Q: The target is ParB N-terminal domain-containing protein: MSQREFFQFLAYRWDVTKAQQIAATLPVHRFDPQPWFGWLNAVALNEEHISTVDLDRPIIAVRLREAEGNAMIIDGWHRIARAQREGVTALPIVVLSEDQEYQVRIFGGDKPGKHGS

The starting nanobody is: EVQLQASGGGFVQPGGSLRLSCAASGATSNLFLKGWFRQAPGKEREFVSAIMTTRRPTHYYADSVKGRFTISRDNSKNTVYLQMNSLRAEDTATYYCAWAGLRGVDDESDYWGQGTQVTVSS

In silico complex, binder last:
């Protein structure tokens, strides 16, 4: 693993590589991606990646302590985009707990960035 | 049943200001992600701004509106605003608000309001 993957959204940034490591130990559920199709326009996507992503890799959502347990999707936005194009109605997902989320949060909310990035 | 109502649109000259409101009616979940999108005729819907309505709200803006638009909420958490200043002709669009949340894998919610028209013309 020569590079770490990150996701940044709404002044939060997460270490996706670490989140993937934690997610590998968690139960996989199904979820309907349709409610998130409109939100695809709020994230940066690489159009070339959408057709090549593996829909069997679980989406990663993380629970935010300050949002009363609500979860944010931090990995799998290209898979959601592909699901929209192909009419897929169920994708695998894992959900990180509030404590696990805080471990992978780089900055945001009450967690300041260590190096200003 | 939750319904979102976007309002506050209108006709305004370039350089003018408008304030859009998005209010929820009915029983609402405490959805943390709230945003504004817009769609001009013949164009795809595009993201404008979003807020995470946590104790310390986090705000985000598309590059095209940074410094001119401000998203905010009232303390009741059932209304979100978009203050639009220094309006330009390219801001002409129908503006939509949306609330979303994922509290459990079987408890995801996504609500969209009827749009409100903003027209910027001399």
């Amino acid at each position: 693993m020569s590079q770490r993957e990150f996701f940044q959204f709404l002044a939060y940034r997460w270490d996706v590589t670490k989140a993937q490591q934690i997610a590998a130990t968690l139960p996989v559920h199904r979820f309907d991606p349709q409610p998130w199709f409109g939100w695809l326009n709020a994230v940066a996507l690489n159009e070339e990646h959408i057709s090549t992503v593996d829909l069997d890799r679980p989406i990663i959502a993380v629970r935010l302590r300050e949002a009363e347990g609500n979860a944010m999707i931090i990995d799998g936005w290209h898979r959601i985009a592909r699901a929209q194009r192909e009419g897929v109605t169920a994708l695998p997902i894992v959900v990180l707990s509030e404590d696990q989320e805080y471990q992978v949060r780089i900055f945001g909310g009450d967690k300041p960035g260590k190096h200003g990035s | 049943e939750v319904q979102l109502q976007a309002s506050g649109g209108g006709f305004v000259q370039p350089g003018g200001s408008l304030r859009l409101s998005c209010a929820a009616s009915g029983a609402t979940s405490n959805l943390f992600l709230k945003g504004w999108f817009r769609q001009a005729p013949g164009k795809e819907r595009e993201f404008v701004s979003a807020i995470m309505t946590t104790r310390r709200p986090t705000h985000y803006y598309a590059d095209s509106v940074k410094g001119r638009f401000t998203i905010s909420r009232d303390n009741s958490k059932n209304t979100v605003y978009l203050q639009m200043n220094s309006l330009r002709a390219e801001d002409t669009a129908t503006y939509y608000c949306a609330w979303a949340g994922l509290r459990g894998v079987d408890d995801e919610s996504d609500y969209w309001g009827q749009g409100t028209q903003v027209t910027v013309s001399s």

A: All structures and binding outcomes here are computer predictions, not measurements.

Q: Numbering sequentially, binder Met52 in CDR2 touches target Phe9, Leu10, Tyr12 and Leu64. In CDR3, Leu102 pairs backbones with target Ala71, and Glu108 meets target Asp32, Pro35 and Trp36. Should Met52Arg+Leu102Ile+Glu108His go into affinity maturation?

A: No; predicted binding falls sharply, with no reliable placement on the target. Putting a charge into the greasy patch around binder position 52 is one possible cause.

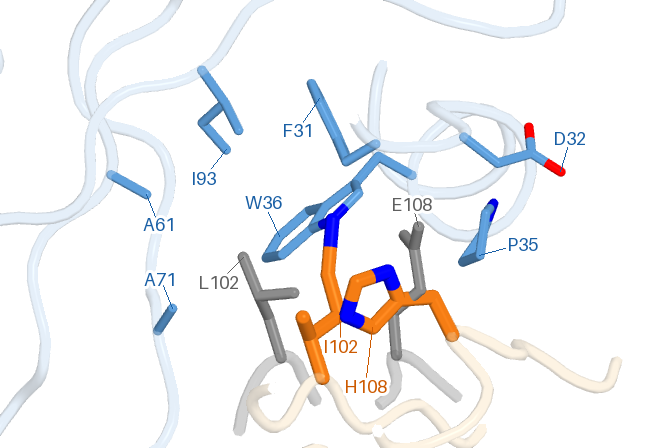
Leu102Ile+Glu108His near target Pro35, Trp36 and Ala71, with old side chains gray, new ones orange and target residues blue. These views use one predicted model apiece and draw its polar contacts as dashes; the text goes by what most predictions agree on, which may be fewer bonds.

Q: Would Met52Asp+Ala98Leu+Gly104Ile disrupt binding? It replaces the same methionine, plus CDR3 residues that touch target Trp39 and graze target Arg63.

A: Yes, modelled binding is severely disrupted, so the starting design remains the incumbent. No dependable complex emerges. Charge at binder position 52 is again a suspect, though it isn't isolated.

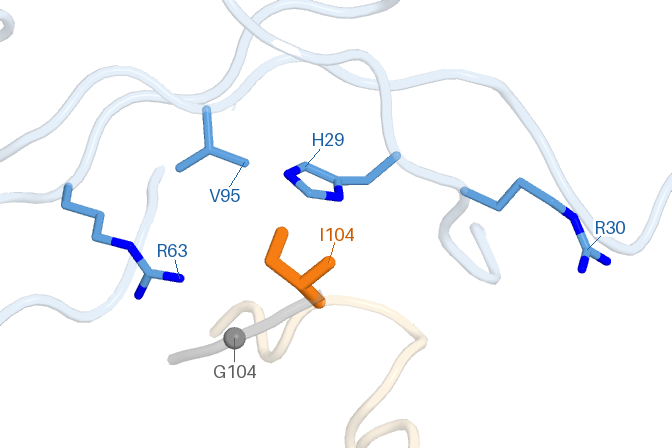
Gly104Ile near target His29, Arg63 and Val95.

Q: Leu102Met changes only the leucine lying against target Ala71. Is binding stronger or weaker?

A: Much stronger in the prediction, making this the incumbent. Methionine keeps the backbone pairing, reaches target Trp36 and Ile73, and adds a backbone hydrogen bond with target Asn70. Its longer, flexible side chain probably fills this hydrophobic pocket better.

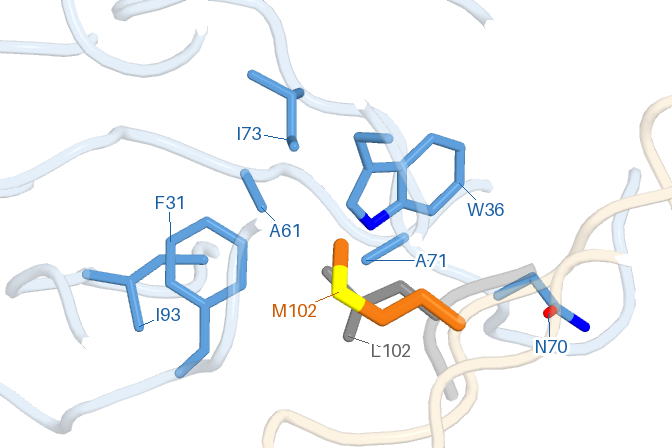
Leu102Met among target Trp36, Asn70, Ala71 and Ile73.

Q: Binder Met52 now touches target Leu10, Tyr12 and Leu64. In CDR3, Ala100 meets target Trp36 and Trp39, while Asp110 touches target Pro35 and hydrogen-bonds to Trp39. Where does Met52Leu+Ala100Ile+Asp110Ser land relative to the incumbent?

A: Above it in predicted binding, and all three carry forward. The leucine retains only target Tyr12, but the isoleucine adds Pro35 to both tryptophans, and the serine hydrogen-bonds to that proline's backbone. Fuller coverage of this helix may explain the gain, though no single mutation can take the credit.

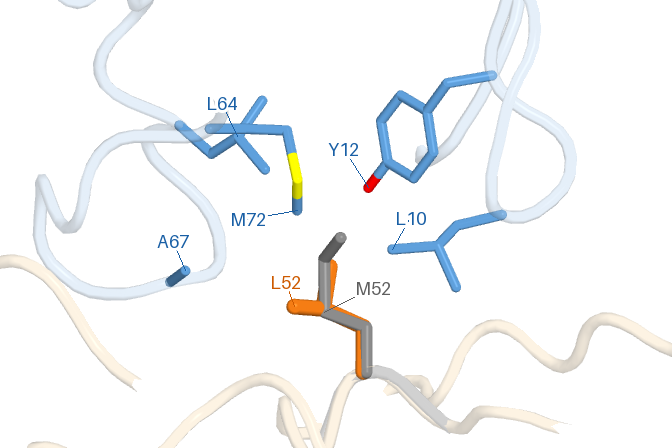
Met52Leu near target Leu10, Tyr12 and Leu64.

Q: Binder Thr53 in CDR2 has no lasting contact with the target. Should Thr53Asp go into affinity maturation?

A: Optional; computed binding seems unaffected, and the incumbent stays. Aspartate finds no partner either, which probably explains why the charge is tolerated.

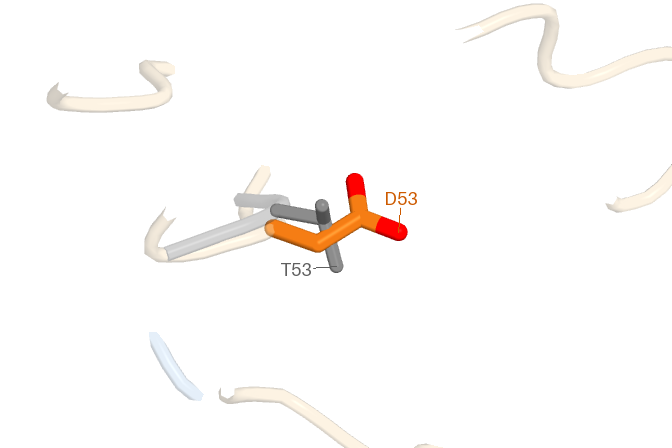
Thr53Asp, with no target residue close enough to draw.

Q: Binder Asp106 in CDR3 also lacks a regular partner. Would Asp106Ser disrupt binding?

A: No, predicted binding looks undisturbed, and the mutation is left behind. Serine stays clear of the target, while neighbouring binder Val105 picks up target Phe31 without evident benefit.

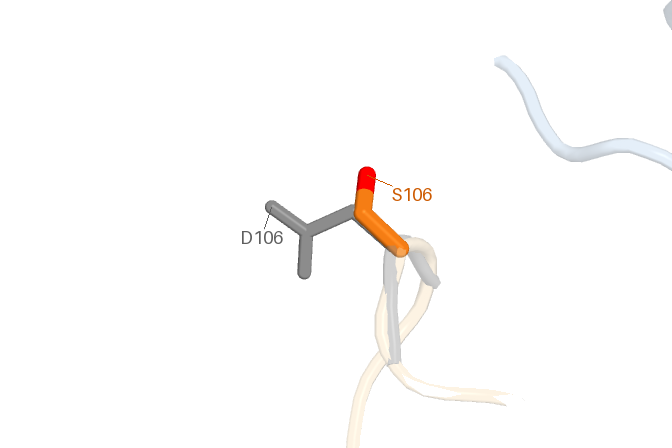
Asp106Ser, with no target residue within drawing range.

Q: Binder Lys34 in CDR1 grazes target Trp39, and binder Glu108 touches target Pro35 and hydrogen-bonds to Trp36. Is Lys34Met+Glu108Ile stronger or weaker?

A: Neither; expected binding is about equal, so the incumbent holds. The methionine remains peripheral, and the isoleucine rests against target Phe31 and Pro35. Nonpolar contact may compensate for the lost hydrogen bond.

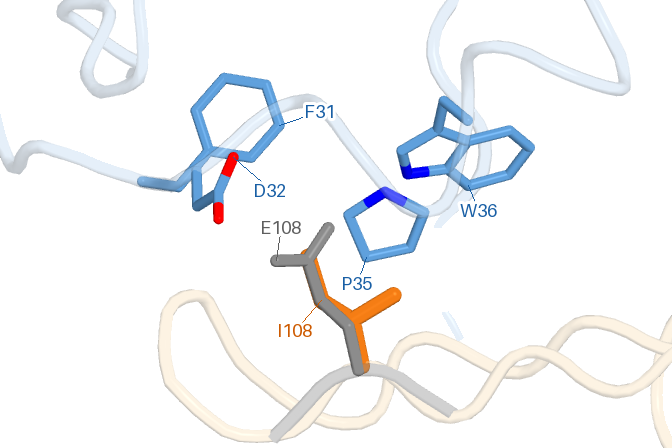
Glu108Ile beside target Phe31, Pro35 and Trp36.

Q: Binder Thr54 in CDR2 leans on target loop residues Glu66 and Ala67. Where does Thr54Ser land?

A: On par in the prediction, and it isn't adopted. Serine keeps target Glu66 but loses Ala67, while binder Leu52 gains target Leu10. The threonine's methyl group appears dispensable.

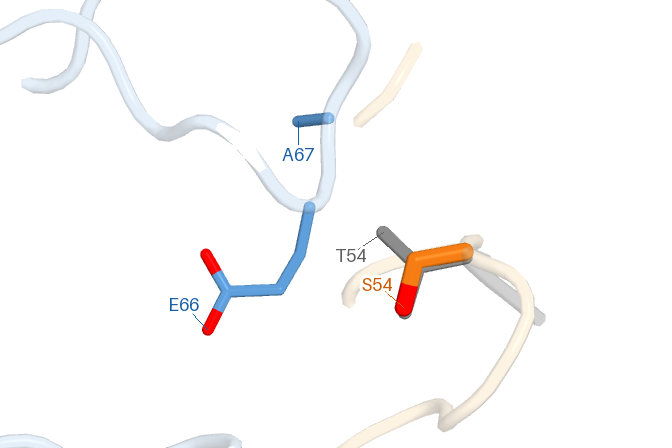
Thr54Ser beside target Glu66 and Ala67.

Q: Binder Leu33 in CDR1 nestles among target Phe9, Leu10, Trp39 and Met72, and binder Ser110 bonds to target Pro35's backbone. Does Leu33Ile+Ser110Arg belong in affinity maturation?

A: No; it seems to undermine modelled binding. The isoleucine loses target Phe9 and Leu10, and the arginine makes no persistent contact. Branching nearer the backbone may fit the hydrophobic cluster poorly, but the missing serine hydrogen bond could also matter.

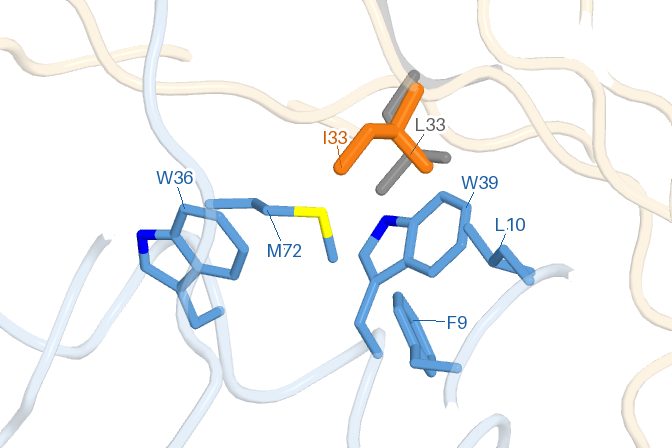
Leu33Ile among target Phe9, Leu10, Trp39 and Met72.

Q: Leu33Lys+Gly101Ala+Arg103Gly changes that leucine too. In CDR3, Gly101 brushes target Asn70, and Arg103 makes a backbone hydrogen bond with target Arg63. Would this disrupt binding?

A: Yes, predicted binding drops steeply, leaving no trustworthy arrangement to inspect. Burying lysine among hydrophobic residues is plausibly costly, and removing one glycine while adding another could reshape CDR3.

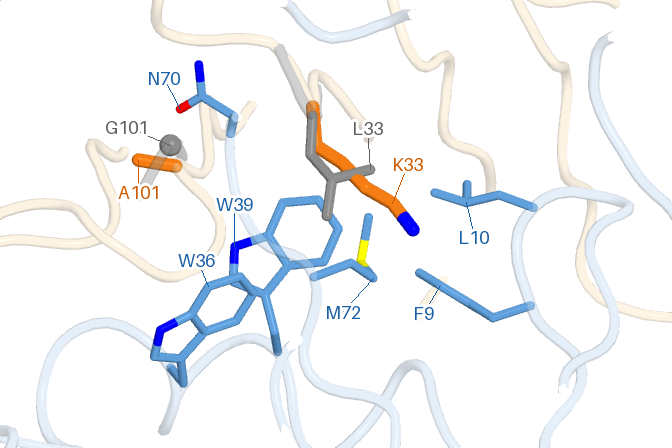
Leu33Lys+Gly101Ala, laid onto the earlier design's pose, near target Phe9, Trp39 and Asn70.

Q: Leu33Arg+Gly35Phe+Ile100Val alters the same leucine, a CDR1 glycine skimming target Trp39, and the isoleucine spanning target Pro35, Trp36 and Trp39. Stronger or weaker?

A: Far weaker as computed, with the binder's placement uncertain. Added charge, added bulk and a shortened side chain all converge on target Trp39, so any of them might spoil the fit.

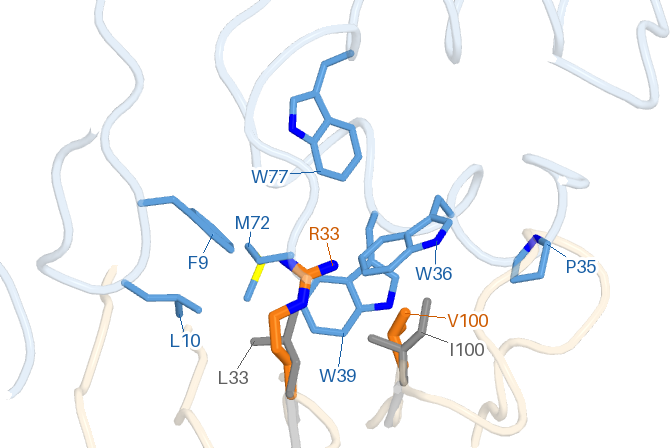
Leu33Arg+Ile100Val, overlaid on the earlier design's pose, near target Pro35, Trp36 and Trp39.

Q: In CDR2, Thr54 touches target Glu66 and Ala67, and Thr58 touches target Leu10, Ala11 and Tyr12. Binder Ser110 still holds target Pro35. Where does Thr54Asn+Thr58Arg+Ser110Arg land?

A: Far below the incumbent in predicted binding. The asparagine bonds to target Glu66's backbone, but binder Arg58 leaves its patch for target Gly109. Binder Arg110 touches target Gln34 and Pro35 without serine's hydrogen bond. The arginines may be too long for these close-fitting sites.

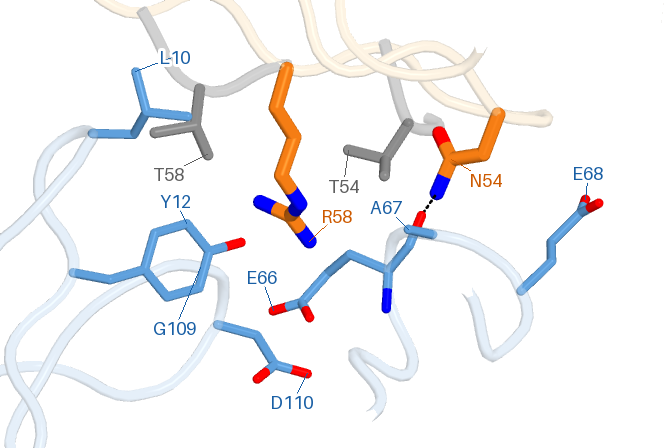
Thr54Asn+Thr58Arg near target Leu10, Tyr12, Glu66 and Gly109.

Q: Binder Asn30 in CDR1 now only grazes target Asn70, while binder Glu108 touches target Pro35 and bonds to Trp36. Should Asn30His+Glu108Val go into affinity maturation?

A: Yes; it seems to boost predicted binding and becomes the incumbent. The histidine stays marginal, the valine lies against target Pro35 and Trp36, and binder Leu33 also reaches that tryptophan. A compact nonpolar residue may suit this surface, but the earlier variant with isoleucine here only tied, and a contribution from the histidine can't be excluded.

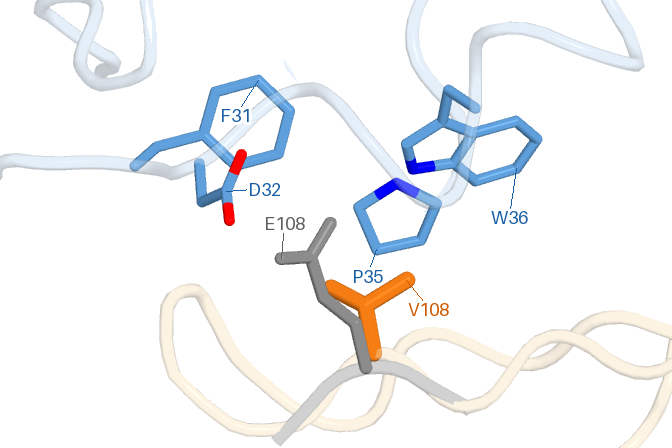
Glu108Val beside target Phe31, Pro35 and Trp36.

Q: Binder Met102 touches target Trp36 and Ala71, and binder Ser110 bonds to target Pro35. Would Met102His+Ser110Asp disrupt binding?

A: No, modelled binding looks undisturbed, and the incumbent stays. Histidine preserves the backbone bonds with target Asn70 and Ala71, reaches Phe31 and hydrogen-bonds to Trp36. Aspartate loses the bond to target Pro35, so gains and losses may cancel.

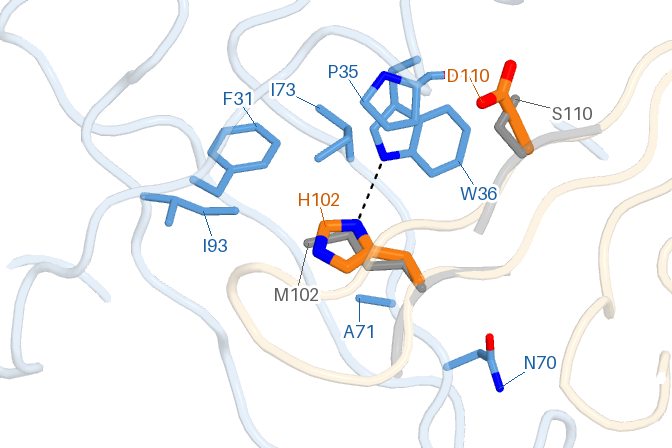
Met102His+Ser110Asp near target Phe31, Pro35, Trp36 and Ala71.

Q: Binder Val105 in CDR3 rests on target strand residues His29 and Ile93. Is Val105Pro stronger or weaker?

A: Neither; predicted affinity is about equal, and valine is retained. Proline keeps both contacts and adds target Val95, suggesting that either small nonpolar residue serves.

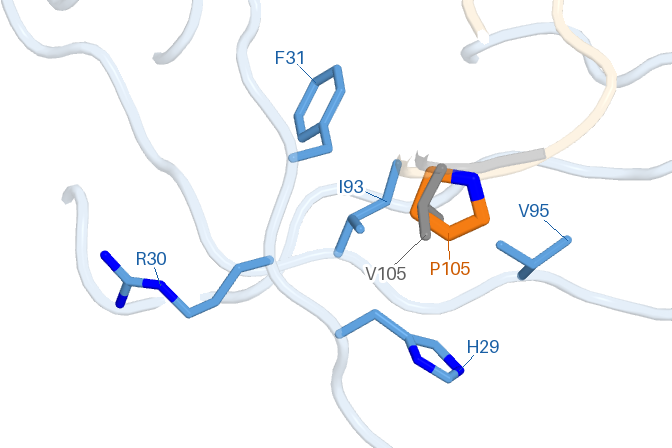
Val105Pro against target His29, Ile93 and Val95.

Q: Binder Phe32 in CDR1 touches target Ala67 and Asn70. Binder Ala98 and Ile100 both meet target Trp39, the latter also Pro35 and Trp36. Where does Phe32Trp+Ala98Tyr+Ile100Met land?

A: Below the incumbent in computed binding. The tryptophan adds target Leu64, Met72 and a hydrogen bond to Asn70, the tyrosine bonds to target Pro35's backbone, and the methionine keeps isoleucine's partners. Yet binder Val105 loses target Ile93, binder Val108 loses target Trp36, and binder Ser110 loses its hydrogen bond. The combined bulk may displace CDR3.

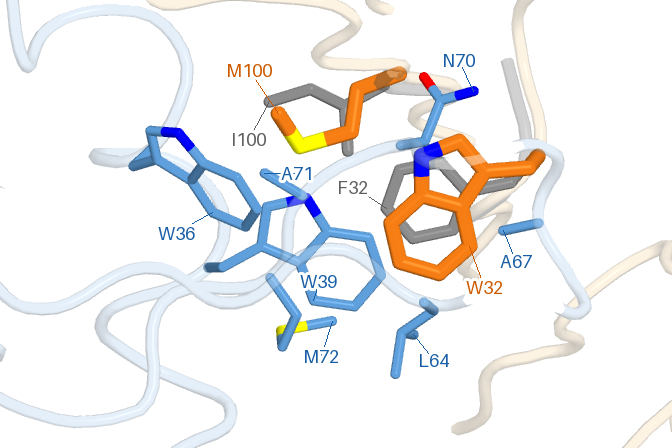
Phe32Trp+Ile100Met near target Trp36, Trp39, Leu64 and Asn70.

Q: Ala98Leu alone enlarges the alanine beside target Trp39. Should it go into affinity maturation?

A: Optional; expected binding seems unaffected, and alanine stays. Leucine adds target Gly38, while binder Val108 loses target Trp36. This tolerance suggests that the earlier collapse with Met52Asp+Ala98Leu+Gly104Ile owes more to the other mutations, although the background differs.

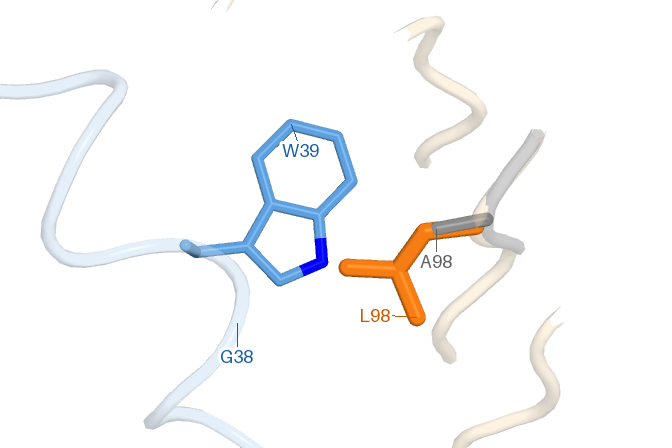
Ala98Leu beside target Gly38 and Trp39.

Q: Which design comes out best overall?

A: The one carrying Asn30His+Met52Leu+Ala100Ile+Leu102Met+Glu108Val+Asp110Ser. It is predicted to bind far better than the start, with a confidently modelled interface: EVQLQASGGGFVQPGGSLRLSCAASGATSHLFLKGWFRQAPGKEREFVSAILTTRRPTHYYADSVKGRFTISRDNSKNTVYLQMNSLRAEDTATYYCAWIGMRGVDDVSSYWGQGTQVTVSS

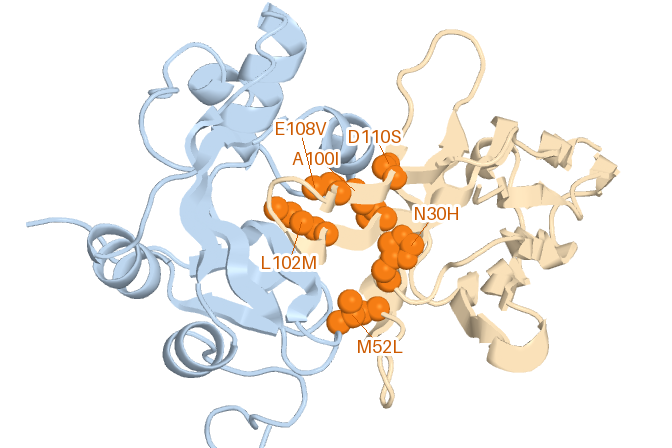
The final complex, with target pale blue, binder pale orange and side chains differing from the start as orange spheres.

Q: What does this target want from a binder?

A: The predictions favor medium-sized nonpolar side chains around target Pro35, Trp36 and Trp39, supplied by binder Leu33, Ile100, Met102 and Val108, with a small hydrogen-bond donor, Ser110, alongside. Binder Met102 is the only individually isolated gain, combining reach toward target Trp36 with backbone bonds to Asn70 and Ala71, though histidine may also serve.

Around this core, binder Leu52, Thr58 and Tyr60 cover the target stretch from Phe9 to Tyr12, and binder Phe32 meets target Ala67 and Asn70. The framework aromatics Phe37, Phe47 and Trp112 line the target helix.

Variants with charge at binder positions 33 or 52, arginine at 58 or 110, or several enlarged interface residues all fare worse in the predictions, though each warning rests on combined mutations. The single substitutions at binder positions 53, 54, 98, 105 and 106 make little predicted difference, even when they add contacts.